# Design review: a nanobody against LptA

The target was the lipopolysaccharide transport periplasmic protein LptA from Rhodobacterales.

Target sequence: MYQFLRALCLAAVFALPAVAQQANIRFGGLQQDSSLPVEVTSDSLSVDQGSGAAVFTGNVMAKQGDMRLTAENIRVEYTSDGDGIDRLIATGNVTLVSPTDAAEASEAVYTIASGTVVMTGDVLLTQGRAAISGQELTVNLQDGTGTMTGGVKTVFQPGEAP

Starting nanobody, numbered sequentially along the chain: EVQLVESGGGVVQPGRSLRLSCAASGFTISSYSMHWVRQAPGKGLEWIGNIGSSGLIIYNPSLKSLVTISRDDSTNTLYLQMNSLRAEDTAIYYCARSESDRPTFDASYFDYWGKGTLVTVSS

Backbone model:
Amino acid sequence: MYQFLRALCLAAVFALPAVAQQANIRFGGLQQDSSLPVEVTSDSLSVDQGSGAAVFTGNVMAKQGDMRLTAENIRVEYTSDGDGIDRLIATGNVTLVSPTDAAEASEAVYTIASGTVVMTGDVLLTQGRAAISGQELTVNLQDGTGTMTGGVKTVFQPGEAP
Amino acid sequence: EVQLVESGGGVVQPGRSLRLSCAASGFTISSYSMHWVRQAPGKGLEWIGNIGSSGLIIYNPSLKSLVTISRDDSTNTLYLQMNSLRAEDTAIYYCARSESDRPTFDASYFDYWGKGTLVTVSS
Repeated sequence: MYQFLRALCLAAVFALPAVAQQANIRFGGLQQDSSLPVEVTSDSLSVDQGSGAAVFTGNVMAKQGDMRLTAENIRVEYTSDGDGIDRLIATGNVTLVSPTDAAEASEAVYTIASGTVVMTGDVLLTQGRAAISGQELTVNLQDGTGTMTGGVKTVFQPGEAP
Repeated sequence: EVQLVESGGGVVQPGRSLRLSCAASGFTISSYSMHWVRQAPGKGLEWIGNIGSSGLIIYNPSLKSLVTISRDDSTNTLYLQMNSLRAEDTAIYYCARSESDRPTFDASYFDYWGKGTLVTVSS
């Protein structure tokens, strides 16, 4: 895990106490049209007989537009009539990546209809040379905003040497 | 009357690309799950992937990176793009329909099938 960026770009981001610790975030590249096709690839695919969910295991990638969600496991839950997607549940070394933003977590839940991704478990968001960590990141893909909560810490790495 | 008509098959050299079409009539393809399935000579059916009514595209993991499925709702046509073709891709390629968007490896869940189009990959 070399994504431990020592970034010092956003020195003015926080002074908040722990009780109200949150950070409001604008994403450069996570705003997108949630009606775009979602493609999922993996090493294996099975169907959960009880729920009818599609379960993807091994090197799983879900992509929609310029957004990439990767994980060890992604479960696709369908609407009750099976005609649509309710949500994607990613677990195991989860990354959410756009051209300008990257987030890592233990789990993510992408709710398709609302365009919302909730990432949990030691979340690390990287934007350029800045890194923001916390326990939960909520991403609104419709407007490109998000909120980090849970022990929020911001660091940035100085520009590279000429 | 529901019909599915595949086209675009033929003889191609290894390493080339080929795009197959499946023209649907008698129903709106965006309201169903549409599938590509192939059968190599002397082999059973192999599911390639689908595009569901929701727009979710799922591929057989063994064929990931080799194929791309798409659909044109204005022409009611399903497509299969195949790249870097190999001799083992020689098969009859079928399109098929199911009501559920869920992936399936059991051909009995398809309610309508095309007649197939032959792709031969040969040097």

All structures and changes in binding were predicted by a model, and none was measured in an experiment.

## 1. G55L

G55L, in CDR2, ranked better than the starting design. The glycine had only grazed target P37 and V38, whereas the leucine rested against P37 and formed a backbone hydrogen bond with V38. A less flexible residue may have steadied this stretch alongside the target strand while adding nonpolar contact. This candidate became the current lead.

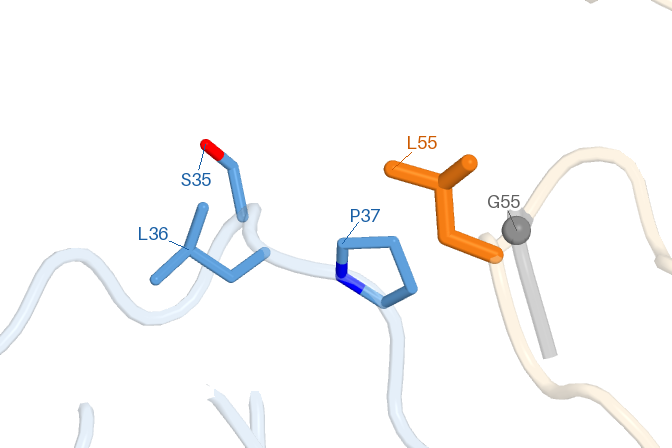
G55L beside target S35, L36 and P37, with the old side chain in gray, the new one in orange and target residues in blue. Here and below, any dashes link polar atoms that lie close in one sampled model; only those that persist from model to model count as bonds in the text.

## 2. L56V and I58L

With L56V and I58L, both in CDR2, the modelled interface improved greatly. Binder L56 had lain against target V38, V76, Y78 and I85, while the smaller valine met I85 and the helix residue I112. At binder position 58, isoleucine had touched target F56, and leucine reached V40 and I85 as well.

Nearby, binder D101 gained a backbone hydrogen bond with target D83 and left Y78, while binder S53 lost its bond to the D83 backbone. The new pair probably fitted this hydrophobic surface more closely, although neither change could be credited alone. Both were carried forward in the current lead.

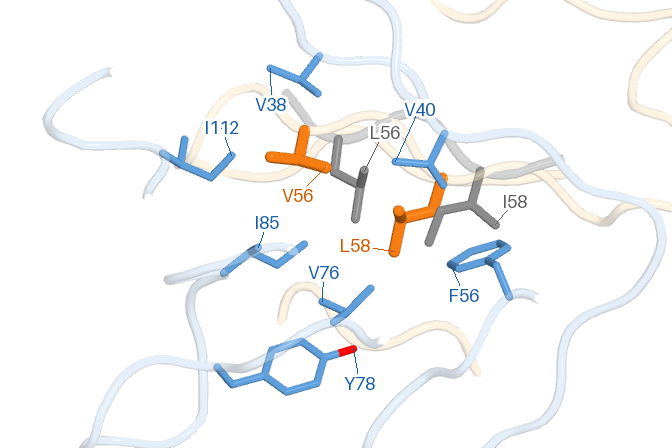
L56V and I58L among target V38, V40, F56, V76, Y78, I85 and I112.

## 3. S33G

The CDR1 change S33G left the ranking about where it was. Neither serine nor glycine held a steady contact with the target. Binder S54 picked up contact with target I85, and binder S100 a hydrogen bond to the backbone of target G82, without evident benefit. The current lead kept its serine.

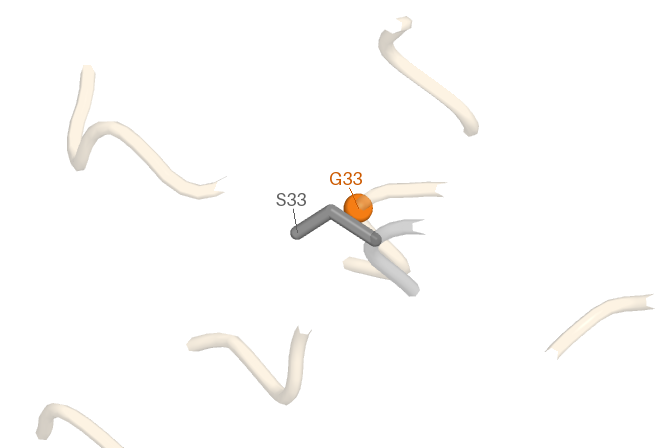
S33G, with no target residue near enough to be drawn.

## 4. L58I and S100T

The candidate combining L58I with the CDR3 change S100T ranked far lower than the current lead. Restoring isoleucine kept the contact with target F56 but gave up V40 and I85. The threonine donated a hydrogen bond to the backbone of target G82, which serine had scarcely reached, while binder D101 lost its backbone bond with target D83.

Poorer hydrophobic packing at position 58 was a plausible cause, consistent with candidate 2, but S100T could also have contributed. Neither change was kept.

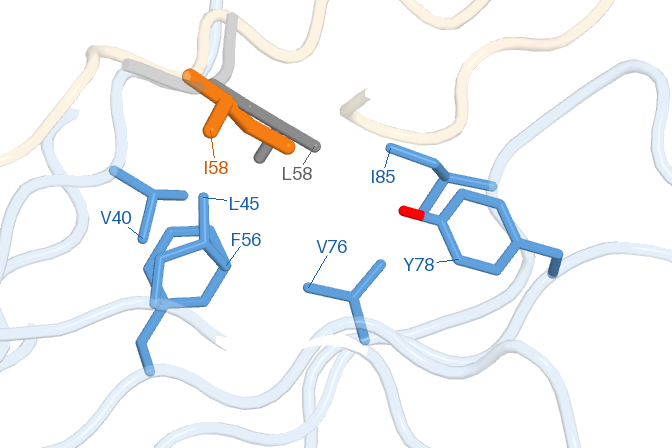
L58I among target V40, L45, F56, V76, Y78 and I85.

## 5. L58W

Predicted affinity was much lower with L58W. Tryptophan retained the leucine's contacts with target V40, F56 and I85 and added V76, but the neighboring binder Y59 stopped packing against target E39. The bulky ring may have been accommodated at the expense of the fit around it, so that touching more of the target brought no advantage. Leucine stayed.

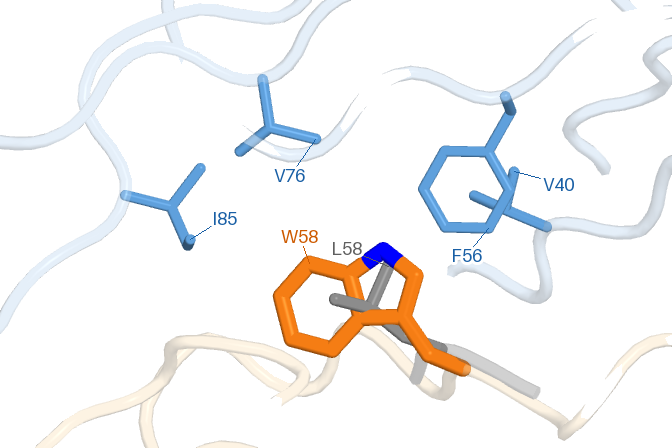
L58W against target V40, F56, V76 and I85.

## 6. D101W

D101W, in CDR3, made the nanobody far less likely to bind, by the model. The aspartate had sat against target G84 and I85 and shared a backbone hydrogen bond with D83. The variant could not be placed with confidence, so its contacts were unknown. A large aromatic side chain may not have fitted where the two loops approached so closely, and the change was dropped.

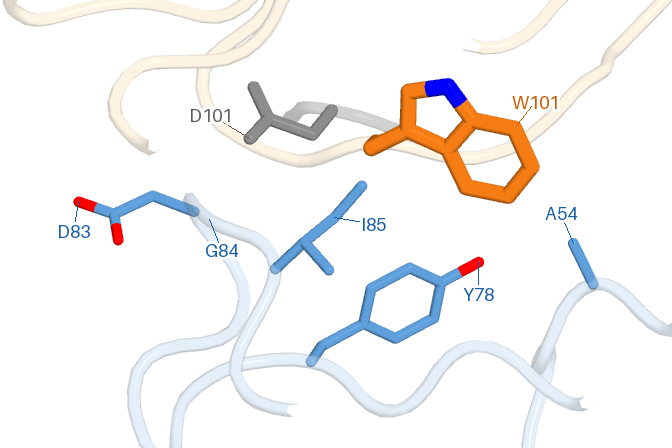
D101W with target A54, Y78, D83, G84 and I85.

## 7. I57N

The CDR2 change I57N ranked far worse and was discarded. Isoleucine had packed against target P37 and E39 while its backbone hydrogen-bonded with V38 and V40, as in a pair of beta strands. With asparagine, the model found no reliable binding arrangement. Asparagine is polar and less inclined to form strands, so it may have undermined both the packing and the backbone pairing.

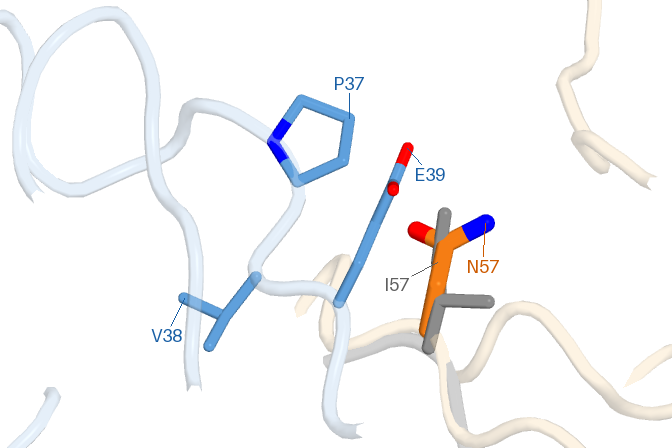
I57N beside target P37, V38 and E39.

## 8. S54R

Predicted affinity was essentially unchanged by S54R in CDR2. Serine had made only glancing contact with target I85 and I112. Arginine formed a hydrogen bond to the I85 backbone, as did binder D101 in this candidate. The cost of ordering a long, charged side chain may have offset any gain, and the current lead stood.

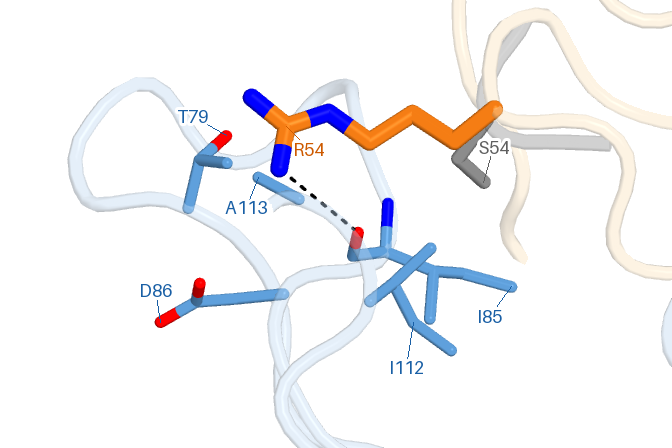
S54R near target T79, I85, D86, I112 and A113.

## 9. I57L

With I57L, the modelled interface deteriorated sharply. Leucine preserved the packing against target P37 and E39 and the backbone bonds with V38 and V40, although binder Y59 lost its hydrogen bond to E39. These contacts did not fully explain so large a drop. Taken with I57N, the result suggested that isoleucine's beta-branched shape, which favors an extended backbone, mattered beyond its hydrophobicity. Isoleucine was retained.

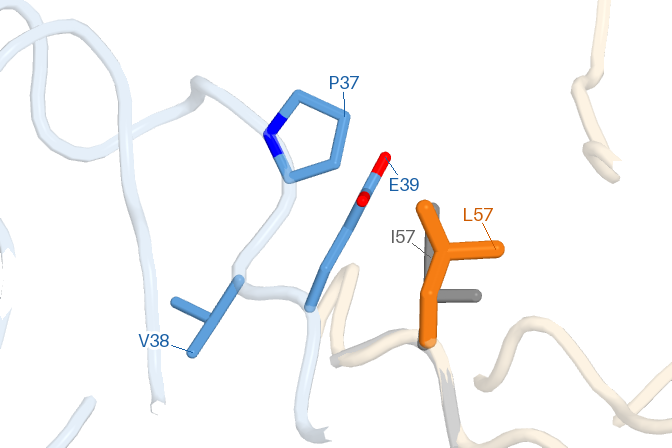
I57L beside target P37, V38 and E39.

## 10. V56F

V56F ranked far below the current lead. The phenylalanine kept valine's contacts with target I85 and I112 and extended to V38 and L88. However, binder D101 lost its backbone bond with target D83, and binder K64 lost contact with target T41.

Binder S53 again bonded to the target D83 backbone and binder D101 returned to target Y78, as in the starting design. The larger ring may have displaced the surrounding loops from the fit they had with valine. The change was not adopted.

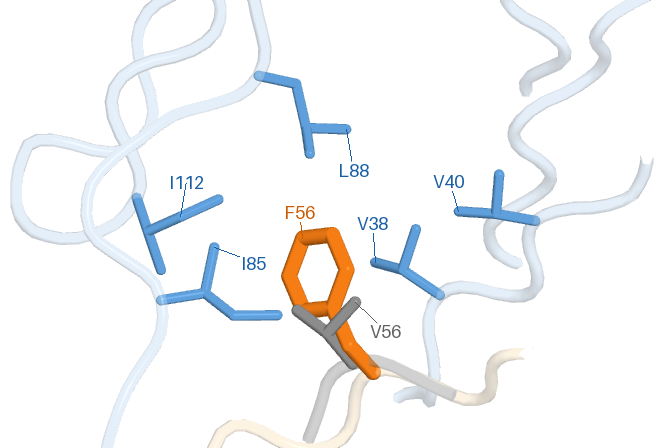
V56F among target V38, V40, I85, L88 and I112.

## 11. S54F and S100Y

Together, S54F in CDR2 and S100Y in CDR3 ranked worse. Phenylalanine settled against target I112 and A113, where serine had made little contact, while tyrosine only skimmed target G82 and D83, like the serine it replaced. Elsewhere, binder R102 lost its packing and hydrogen bond with target G52, and binder K64 left target T41. Those losses may have outweighed the new packing, though they could not be assigned to either change. Both serines stayed.

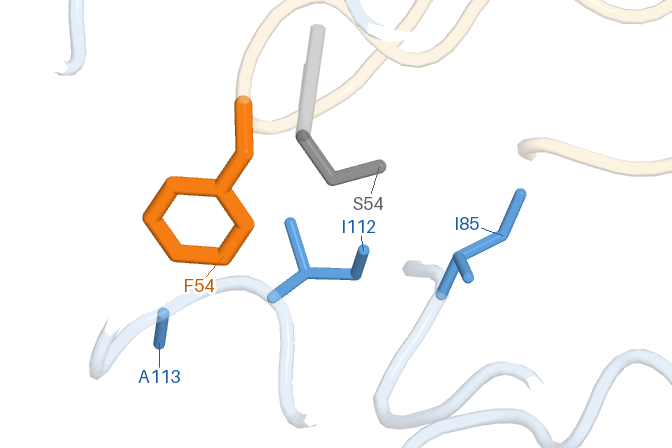
S54F near target I85, I112 and A113.

## 12. I57T and L58R

The pair I57T and L58R left the nanobody much less likely to bind, by the model. In the current lead, I57 paired with the target strand and L58 lay against target V40, F56 and I85. No trustworthy placement emerged for the variant. Arginine would have brought a charge onto that nonpolar patch, and threonine would have kept the beta branch with less hydrophobic surface. Either could have been harmful, and both were rejected.

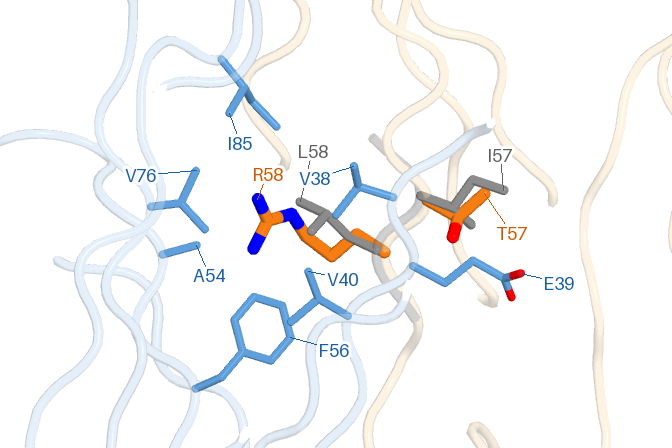
I57T and L58R laid onto the earlier design's pose, with target V38, E39, V40, F56, V76 and I85.

## 13. V56K

Predicted affinity fell steeply with V56K. Valine had nestled against target I85 and I112, whereas the lysine variant could not be positioned confidently. A long, charged side chain probably suited these hydrophobic neighbors poorly. Along with V56F, this pointed to a preference for a compact nonpolar residue, and valine remained.

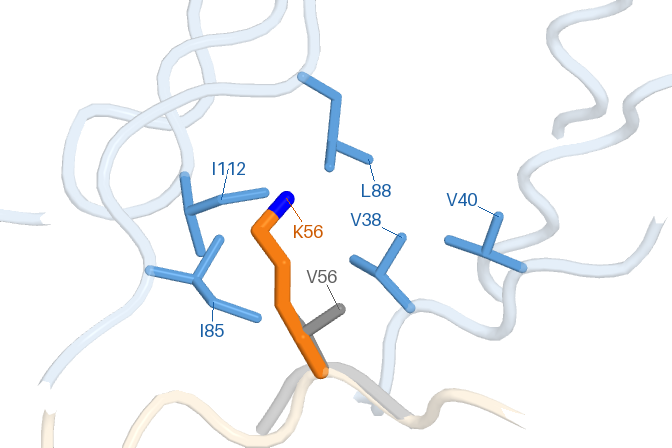
V56K laid onto the earlier design's pose, with target V38, V40, I85, L88 and I112.

## 14. F105T

F105T, in CDR3, ranked higher than the current lead. Although F105 had touched target L45 in the starting design, it had no steady target contact by this stage, and neither did threonine. The contacts therefore did not explain the gain; an effect on the loop's own conformation was one possibility. This candidate became the current lead.

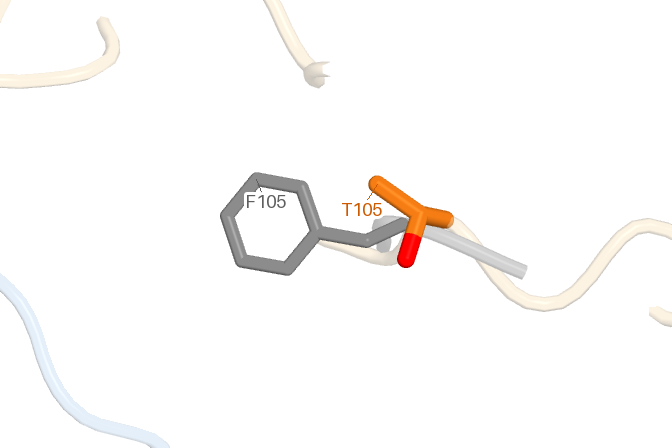
F105T, with no target residue near enough to be drawn.

## 15. E99P

The CDR3 change E99P ranked about level with the current lead. Glutamate had placed its negative charge near target D83, and proline removed that charge while only brushing the aspartate. The repulsion may have been minor, or its relief may have been canceled by proline's constraint on the backbone. The change was not carried forward.

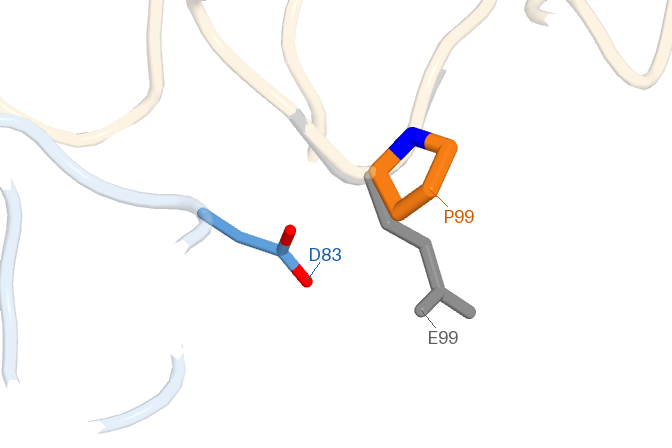
E99P near target D83.

## The best design and what the predictions favored

The best design was candidate 14, which carried G55L, L56V, I58L and F105T. It ranked far better than the starting nanobody, and its interface was predicted with confidence.

Final sequence: EVQLVESGGGVVQPGRSLRLSCAASGFTISSYSMHWVRQAPGKGLEWIGNIGSSLVILYNPSLKSLVTISRDDSTNTLYLQMNSLRAEDTAIYYCARSESDRPTTDASYFDYWGKGTLVTVSS

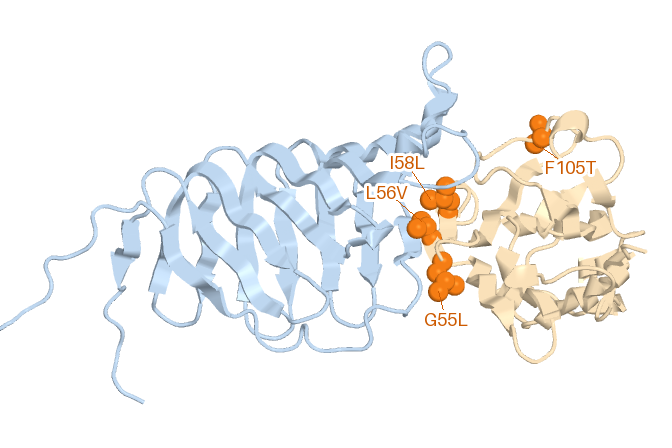
The whole final complex, with the target in pale blue, the binder in pale orange and the side chains that differ from the start as orange spheres.

The predictions favored a CDR2 that ran along the target strand, with binder L55, I57 and Y59 making backbone bonds to target V38 and V40. Leucine was preferred over glycine at position 55, and isoleucine over leucine or asparagine at 57. Beside them, the favored side chains were modest in size and aliphatic: valine at 56 against target I85 and I112, and leucine at 58 against target V40, F56 and I85.

CDR3 supported this core, with binder D101 against the target loop from D83 to I85, R102 on target G52 and Y78, and P103 on target L45 and A54. In the framework, W47 and P61 touched target L45, and K64 formed a salt bridge with target D43. Of these supporting residues, only D101 was varied. Threonine was favored over phenylalanine at binder position 105, for reasons the contacts did not show.

The predictions argued against aromatic bulk at binder positions 56, 58 and 101, against lysine at 56, and probably against charge at 58. The single changes at 33, 54 and 99 made little difference. Overall, they favored preserving the backbone pairing and a close hydrophobic fit over adding contacts with larger side chains.